# A minibinder against the methionine-rich loop of a DUF411 protein

Methionine is the signature residue of this site. Its flexible, nonpolar side chain recurs along one loop of the target, a bacterial DUF411 domain-containing protein, with histidines and glutamates close by and a group of cysteines to one side. All structures and outcomes described here were computed, with binding judged by scoring predicted interfaces instead of by experiment.

Target sequence: MRKTIFTAIASAVMFVGGAAHAATMTVYKSPSCGCCGKWVEHVEKHGFKVTTVPTADVMTVKKTLGVPQSLASCHTTKVGNYVIEGHVPAVDIKRLLATKPKVRGIAVAGMPMGSPGMEHGHHREPYATVAFDAAGKTKVFAQH

Starting binder sequence: QRRRRRDEIFYEWMLQRRNERFGDRGPVPELDRLLDEYRRDRRGRRGRAYYRRRFEEIMIRLA

Predicted complex (target, then binder):
Amino acid sequence: MRKTIFTAIASAVMFVGGAAHAATMTVYKSPSCGCCGKWVEHVEKHGFKVTTVPTADVMTVKKTLGVPQSLASCHTTKVGNYVIEGHVPAVDIKRLLATKPKVRGIAVAGMPMGSPGMEHGHHREPYATVAFDAAGKTKVFAQH
Amino acid sequence: QRRRRRDEIFYEWMLQRRNERFGDRGPVPELDRLLDEYRRDRRGRRGRAYYRRRFEEIMIRLA
């Protein structure tokens, strides 16, 4: 007979550990990309598991995964059926996975100062996370 | 003086990003020329938007 009453509270929640399999990210980046590494730390702190694939030609990966050239950044990530381009905040990725919109992915174009991995003290610039579809059409997903 | 603070912050940010990727590799001619050009452009003939666009293009291409 088990008298671990407080563990009963966590029974179904402990099963949430299965969400780790749905939260695994594959990150294609150059081995030398320091700011990409900082972004990886950011998403790991927010509960994602990351596998890094050393990639010499990230531009070919972007083309293969359907990232519009105008949205290109330093690294490209797959999570489930979605493509994440660049320094996208973890909160936007979580909303993407929770709402499952019919898009190819989301992107933060370029290298906006203050986006995750691009911090410089307290300085930041406004930027958007943009959703894109297979045809390359875009729509604002989040504003920062 | 504080009025140059934004230009200094932007320069420092570009240098930080460059050094994080290439800092132990010696010269990176295309980036180093851009950073030098920015610093010499004290009159702001080209705005920060021009230098940011050029910097992003180079950093992404060399990624």
């Amino acid at each position: 007979m088990r008298k671990t009453i407080f563990t009963a509270i966590a029974s179904a929640v402990m099963f949430v550990g299965g969400a780790a399999h749905a939260a695994t990210m594959t990150v294609y980046k150059s081995p030398s990309c320091g700011c990409c590494g900082k972004w990886v730390e950011h998403v790991e702190k927010h509960g994602f598991k990351v596998t890094t694939v050393p990639t010499a030609d990230v531009m070919t990966v972007k083309k293969t995964l359907g990232v519009p050239q105008s949205l290109a950044s330093c690294h490209t990530t797959k999570v489930g059926n979605y493509v994440i381009e660049g320094h996208v905040p973890a909160v936007d990725i979580k909303r993407l996975l929770a709402t499952k919109p019919k898009v190819r992915g989301i992107a933060v174009a370029g290298m906006p100062m203050g986006s995750p991995g691009m911090e410089h003290g307290h300085h930041r610039e406004p930027y958007a996370t943009v959703a894109f579809d297979a045809a390359g059409k875009t729509k604002v997903f989040a504003q920062h | 003086q504080r009025r140059r603070r934004r230009d200094e912050i932007f320069y420092e940010w570009m240098l930080q990003r460059r050094n994080e990727r290439f800092g132990d590799r010696g010269p990176v001619p295309e980036l180093d020329r851009l950073l030098d050009e920015y610093r010499r452009d004290r009159r702001g003939r080209r705005g920060r938007a021009y230098y940011r666009r050029r910097f992003e293009e180079i950093m992404i291409r060399l990624a």

The 63-residue binder met the target with its first and third helices. On the first, Ile9, Trp13, Gln16 and Arg17 lay along the target's loop between Met111 and His123, while Glu20 and Arg21 reached the target's Lys38 and Cys33. On the third, Arg52, Glu56, Met59 and Ile60 met the target's Glu125, Gly110, Met111 and Ser73. Each trial altered the best design so far, called the template.

## The cysteine edge of the site

The first trial put tyrosine in place of the binder's Arg21 and isoleucine in place of its Ala63, and the variant underperformed the template in silico. Arg21 had rested against the target's Cys33, while Ala63, at the end of the chain, had only grazed the target near Ser30 and Cys74. The variant could not be docked with confidence, so neither new side chain could be assigned contacts.

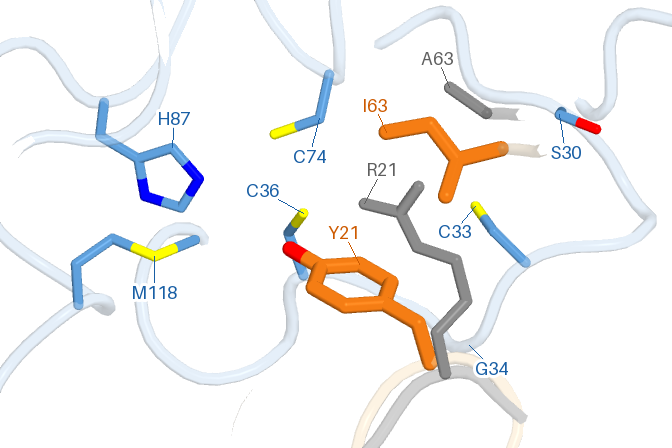
Tyrosine in place of Arg21 and isoleucine in place of Ala63, with old side chains in gray, new ones in orange and target residues, including Ser30, Cys33 and Cys74, in blue. Only one of the repeated predictions is pictured each time, with dashes for its possible hydrogen bonds; a bond that most other predictions lack is treated as absent in the text.

Trial 2 paired tyrosine in place of Arg21 with aspartate in place of Glu20, and the computed result was about level with the template. The shorter acid kept the salt bridge to the target's Lys38, and the tyrosine ring spread over the target's Cys33, Cys35 and Cys74, although the binder's Arg17 lost contact with Met111. Neither change was kept. Tyrosine's acceptability here cast suspicion on the isoleucine of trial 1, without proving it responsible.

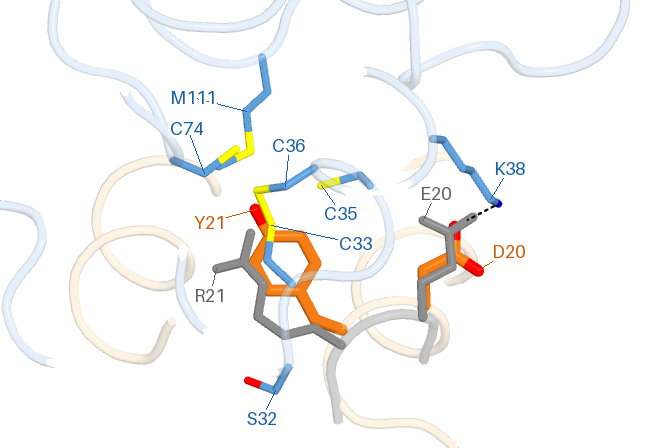
Tyrosine in place of Arg21 and aspartate in place of Glu20, near the target's Cys33, Cys35, Lys38 and Cys74.

## The first helix and its neighbours

In trial 3, leucine in place of the binder's Phe10 made no appreciable difference in silico. Both side chains only brushed the target's Met113, so exchanging one nonpolar group for another probably altered little. Phe10 stayed.

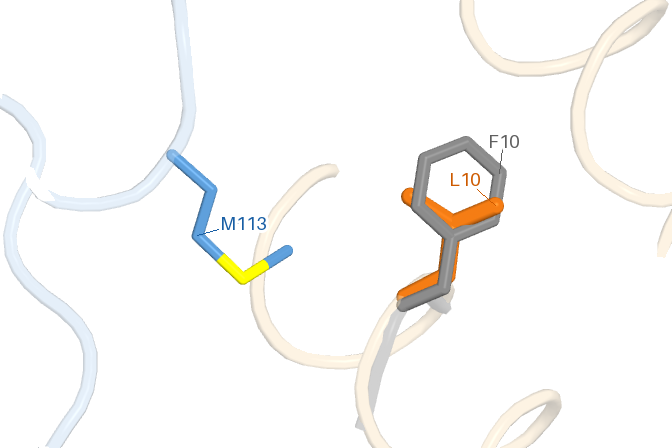
Leucine in place of Phe10, beside the target's Met113.

With phenylalanine in place of Trp13, the binder of trial 4 outperformed the template in silico by a wide margin. Tryptophan had packed against the target's Met111, Met113 and His120 and made a hydrogen bond to the backbone of Met118. Phenylalanine gave up that bond and the Met111 contact, kept Met113 and His120, and now packed against Met118. Aromatic rings pair well with methionine, and the smaller ring apparently fitted this hollow well enough to outweigh the lost bond. This variant became the template.

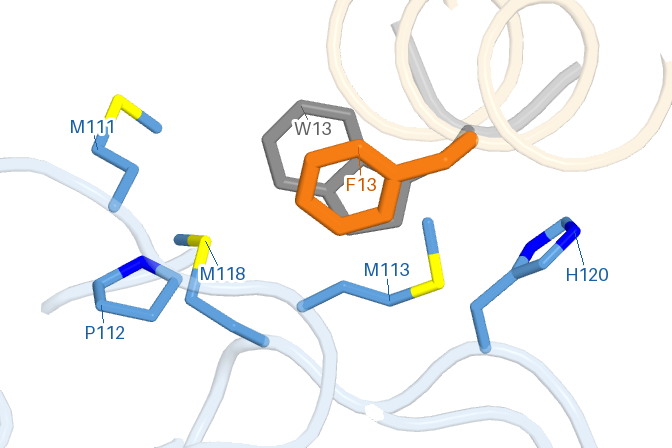
Phenylalanine in place of Trp13, among the target's Met111, Met113, Met118 and His120.

Trial 5 introduced arginine in place of Glu20 and badly underperformed in silico. The glutamate had lain against the target's Lys38 and formed a salt bridge with it, whereas the variant had no reliable binding position. Charge reversal was the likely cause, since it would turn attraction into repulsion. That reading agreed with the tolerance of aspartate in trial 2.

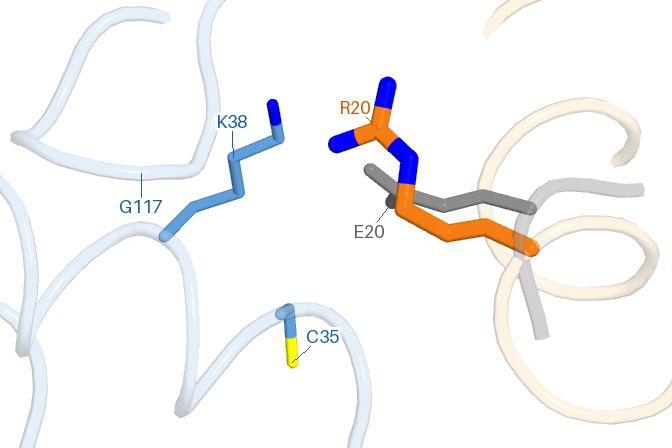
Arginine in place of Glu20, near the target's Cys35 and Lys38.

Leucine in place of Phe10 returned in trial 6, now alongside Phe13, and again roughly matched the template in silico. Either residue made only glancing contact with the target's Met113, and the template was left as it was.

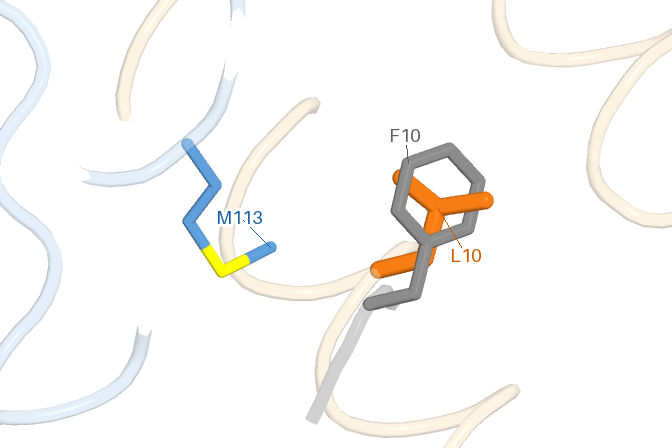
Leucine in place of Phe10, with the target's Met113.

Trial 7 combined lysine in place of Arg17 with phenylalanine in place of Arg52, a pair that greatly underperformed in silico. Arg17 had packed against the target's Met118 and hydrogen-bonded to the backbone of Met118 and Glu119; Arg52, on the third helix, had formed a salt bridge with the target's Glu125. No dependable complex was predicted. Lysine lacks arginine's broad hydrogen-bonding head and phenylalanine has no charge, so either change could have done the damage.

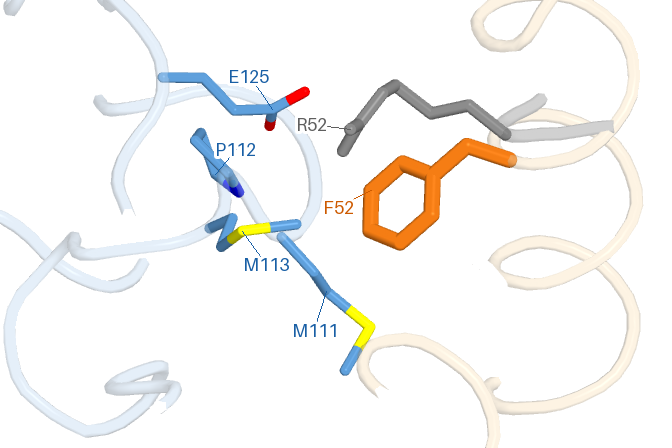
Phenylalanine in place of Arg52, laid onto the template's pose near the target's Met111 and Glu125.

Methionine in place of Ile9 and tyrosine in place of Phe13 came together in trial 8, and the variant heavily underperformed in silico. Ile9 had sat against the target's Met113 and His123, next to the hollow holding Phe13. The variant's placement was uncertain. A more flexible chain at position 9 or a hydroxyl at position 13 might have disturbed this nonpolar patch, but their effects could not be separated.

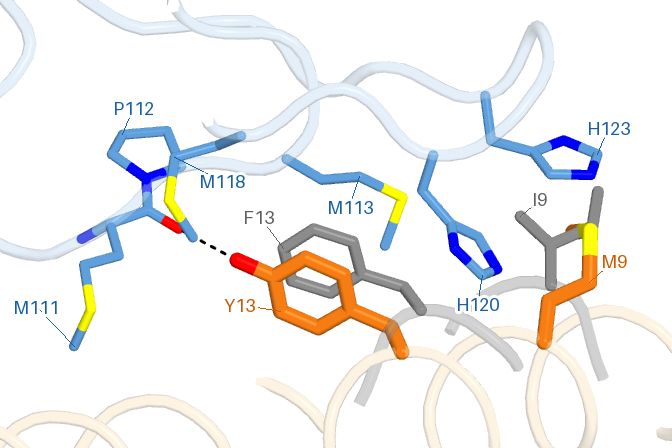
Tyrosine in place of Phe13 and methionine in place of Ile9, near the target's Met113, Met118, His120 and His123.

In trial 9, asparagine in place of both Glu12 and Arg52 left the binder far behind the template in silico, without a trustworthy pose. Glu12 had scarcely reached the target's His120, whereas Arg52 had supplied the salt bridge to Glu125. Asparagine is short and neutral, making loss of that bridge the likelier explanation, as it might also have been in trial 7.

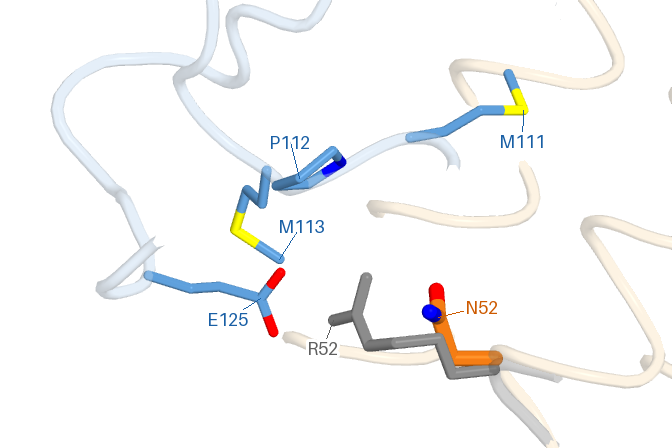
Asparagine in place of Arg52, laid onto the template's pose near the target's Met111 and Glu125.

## The third helix and the end of the chain

Trial 10 used tryptophan in place of Glu20 and lysine in place of Ala63, and it too underperformed severely in silico. In the template, Glu20 paired with the target's Lys38 and the backbone of Ala63 hydrogen-bonded to the target's Ser30. The prediction could not settle on a complex. Removing the acid was a plausible cause, given trial 5, though the added lysine may have contributed.

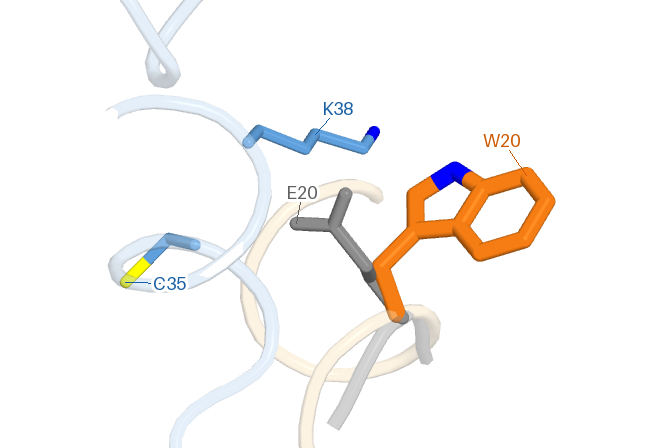
Tryptophan in place of Glu20, laid onto the template's pose beside the target's Cys35 and Lys38.

Glutamine in place of Arg21 and asparagine in place of Ala63 made up trial 11, which outperformed the template in silico. Glutamine only skimmed the target's Ser32 and Cys33, a lighter contact than arginine's. At position 63, the backbone bond to Ser30 gave way to a hydrogen bond with the backbone of the target's Cys74. A small amide suits exposed backbone, but the gain could not be assigned to either change alone. Both were carried forward.

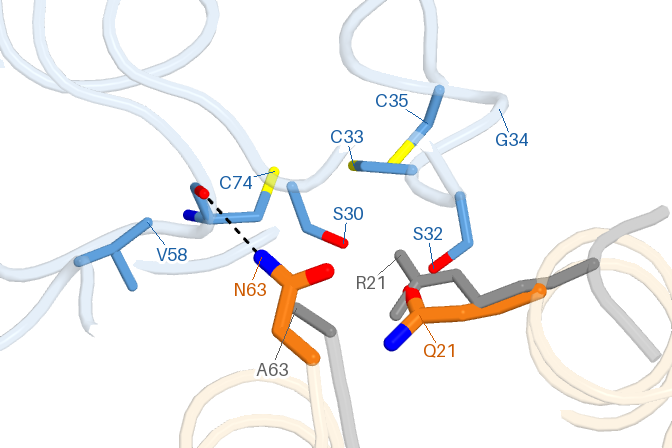
Asparagine in place of Ala63 and glutamine in place of Arg21, near the target's Ser30, Ser32, Cys33 and Cys74.

Trial 12 placed leucine in place of Arg48 and aspartate in place of Glu56, both on the third helix, and the pair outperformed the template in silico. Position 48 had no persistent contact with the target before or after. Aspartate, like glutamate, lay against the target's Gly110 and Met111 and hydrogen-bonded to the Met111 backbone, so the changed positions themselves did not explain the gain.

Elsewhere, the binder's Phe10 settled against the target's Met113 and Glu125, and Arg52 packed against Glu125, while Arg17 lost its backbone bonds to Met118 and Glu119. The binder may have shifted into a slightly different seat. Both changes entered the template.

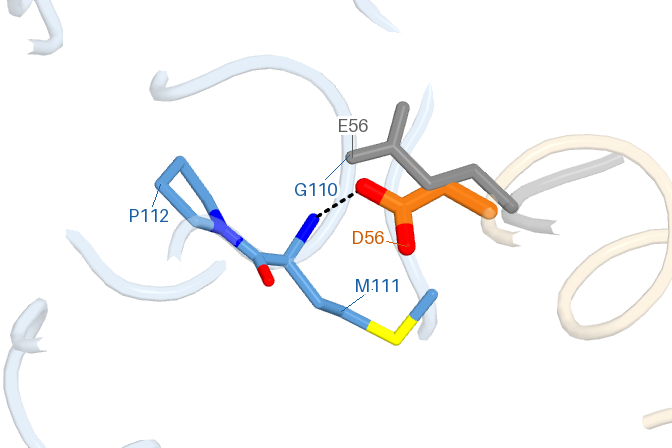
Aspartate in place of Glu56, beside the target's Gly110, Met111 and Pro112.

## Both helices against the methionine loop

Tryptophan in place of Arg17, the only change in trial 13, underperformed in silico. Arginine had packed against the target's Met118 while sitting near the like-charged Lys38. Tryptophan removed that repulsion and covered the target's Cys35, Lys38, Gly117 and Met118. The binder's Gln16, Gln21 and Asn63 also found new hydrogen bonds, but Asp56 no longer packed against Met111 and Asn63 lost its bond to Cys74. The bulky ring may have improved its own surroundings at the expense of the third helix's fit.

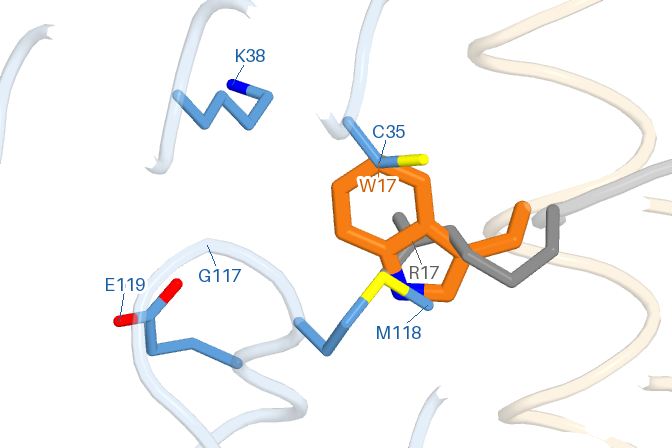
Tryptophan in place of Arg17, near the target's Cys35, Lys38, Gly117 and Met118.

For trial 14, lysine in place of Ile9 was joined by tyrosine in place of Glu12, and the variant underperformed by a large margin in silico. No convincing pose emerged. Glu12 had been peripheral to the target's His120, but Ile9 had packed against Met113 and His123. Losing its compact, branched side chain, as also happened in trial 8, was the more probable cause.

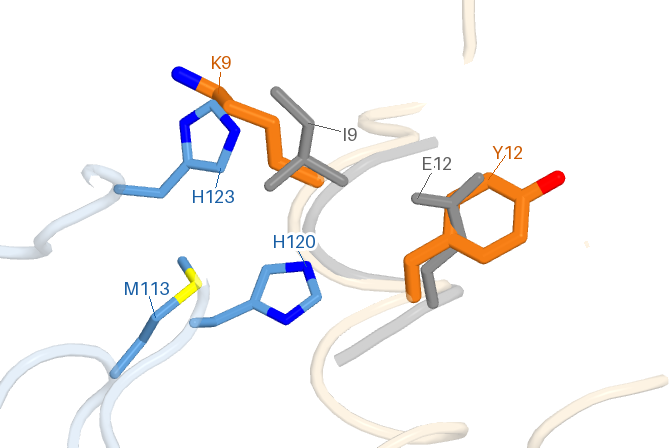
Lysine in place of Ile9 and tyrosine in place of Glu12, near the target's Met113, His120 and His123.

Trial 15, with tyrosine in place of Phe13 and histidine in place of Arg17, underperformed the template in silico. Tyrosine preserved the ring's packing and added a hydrogen bond to the backbone of the target's Met111. Histidine retained contact with Met118 and bonded to the backbone of Glu119. Although the binder's Gln16 and Gln21 gained bonds too, Phe10 came away from Met113 and Glu125, and Asp56 lost its packing against Met111. Whichever change was responsible, the extra hydrogen bonds apparently did not repay the lost packing.

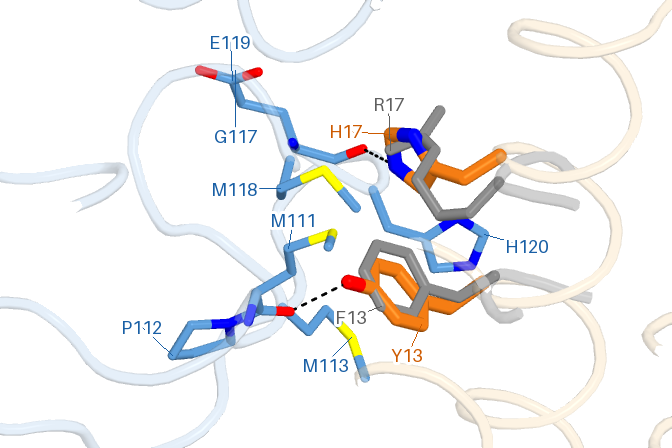
Tyrosine in place of Phe13 and histidine in place of Arg17, near the target's Met111, Met118, Glu119 and His120.

Isoleucine in place of Phe13 stood alone in trial 16 and sharply underperformed in silico. Of the ring's partners on the target, it kept only His120, losing Met113 and Met118. The binder's Ile9 also left Met113 and Phe10 left Glu125, while Arg52 traded its bond to the Met111 backbone for packing against Met111 and Pro112. Nonpolar character alone seemed insufficient: the hollow appeared to need a flat ring of phenylalanine's size.

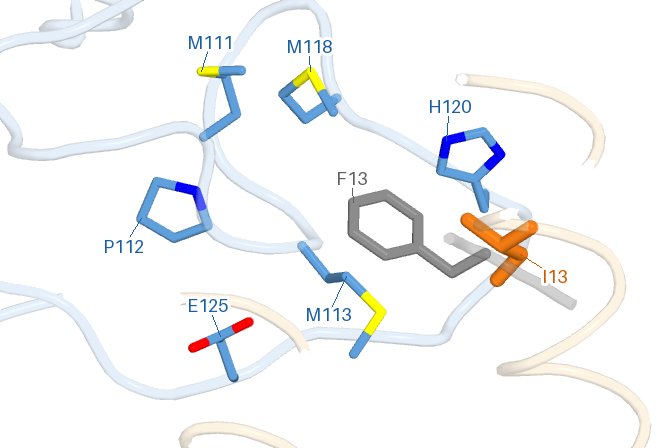
Isoleucine in place of Phe13, among the target's Met113, Met118 and His120.

Trial 17 tested lysine in place of the binder's Met59 with histidine in place of Asn63, and the variant fell far short of the template in silico. The binder's methionine had made only slight contact with the target's Met111, and Asn63 had bonded to the backbone of Cys74. With no credible pose, the cause remained open: a charge beside Met111 or a larger residue at the chain's end could each have been unfavorable.

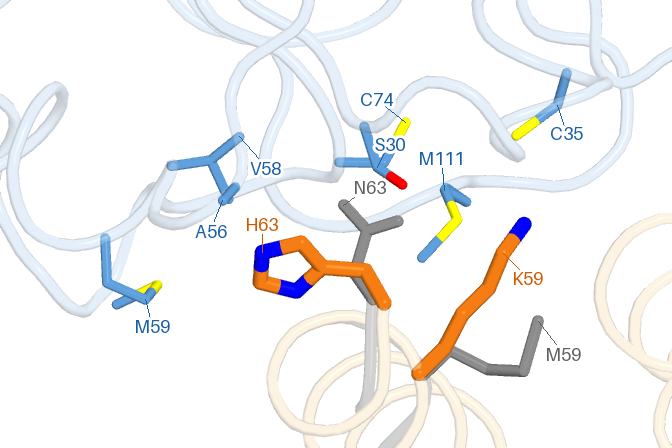
Histidine in place of Asn63 and lysine in place of the binder's Met59, near the target's Ser30, Cys74 and Met111.

## What the target wants from a binder

The best design was that of trial 12, carrying Phe13, Gln21, Leu48, Asp56 and Asn63. It far outperformed the starting binder in silico, and its interface was predicted with confidence.

Final binder sequence: QRRRRRDEIFYEFMLQRRNEQFGDRGPVPELDRLLDEYRRDRRGRRGLAYYRRRFDEIMIRLN

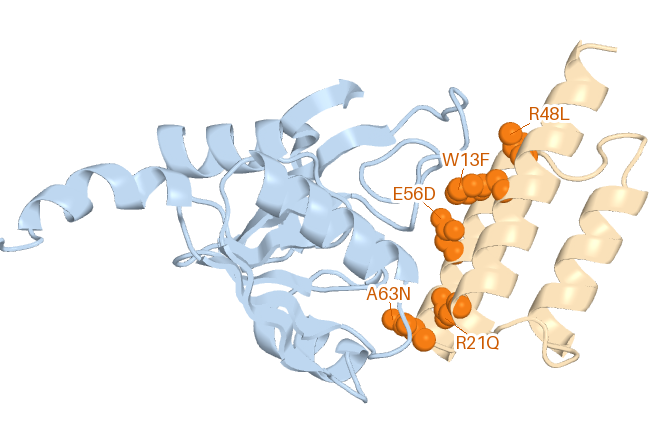
The final complex, with the target in pale blue, the binder in pale orange and side chains that differ from the start as orange spheres.

Above all, the predictions favored phenylalanine at binder position 13, against the target's Met113, Met118 and His120. Around it, Ile9 and Phe10 provided nonpolar cover for Met113, Gln16 hydrogen-bonded to His120, and Arg17 lay against Met118. On the third helix, the favored arrangement had arginine at position 52 pairing with the target's Glu125, an acid at 56 bonding to the Met111 backbone, and Ile60 against Ser73 and Met111. A small amide at 63 reached the Cys74 backbone. Support for positions 9, 52, 56 and 63 came only from paired changes, and positions 16 and 60 were never varied.

The predictions also favored an acid at binder position 20, although its salt bridge to the target's Lys38 was not among the final design's contacts. They argued most directly against tryptophan or isoleucine at 13, tryptophan at 17 and arginine at 20. Less directly, they discouraged lysine at 9 or 59, neutral residues at 52, larger side chains at 63, and new contacts gained at the cost of packing against the target's methionines.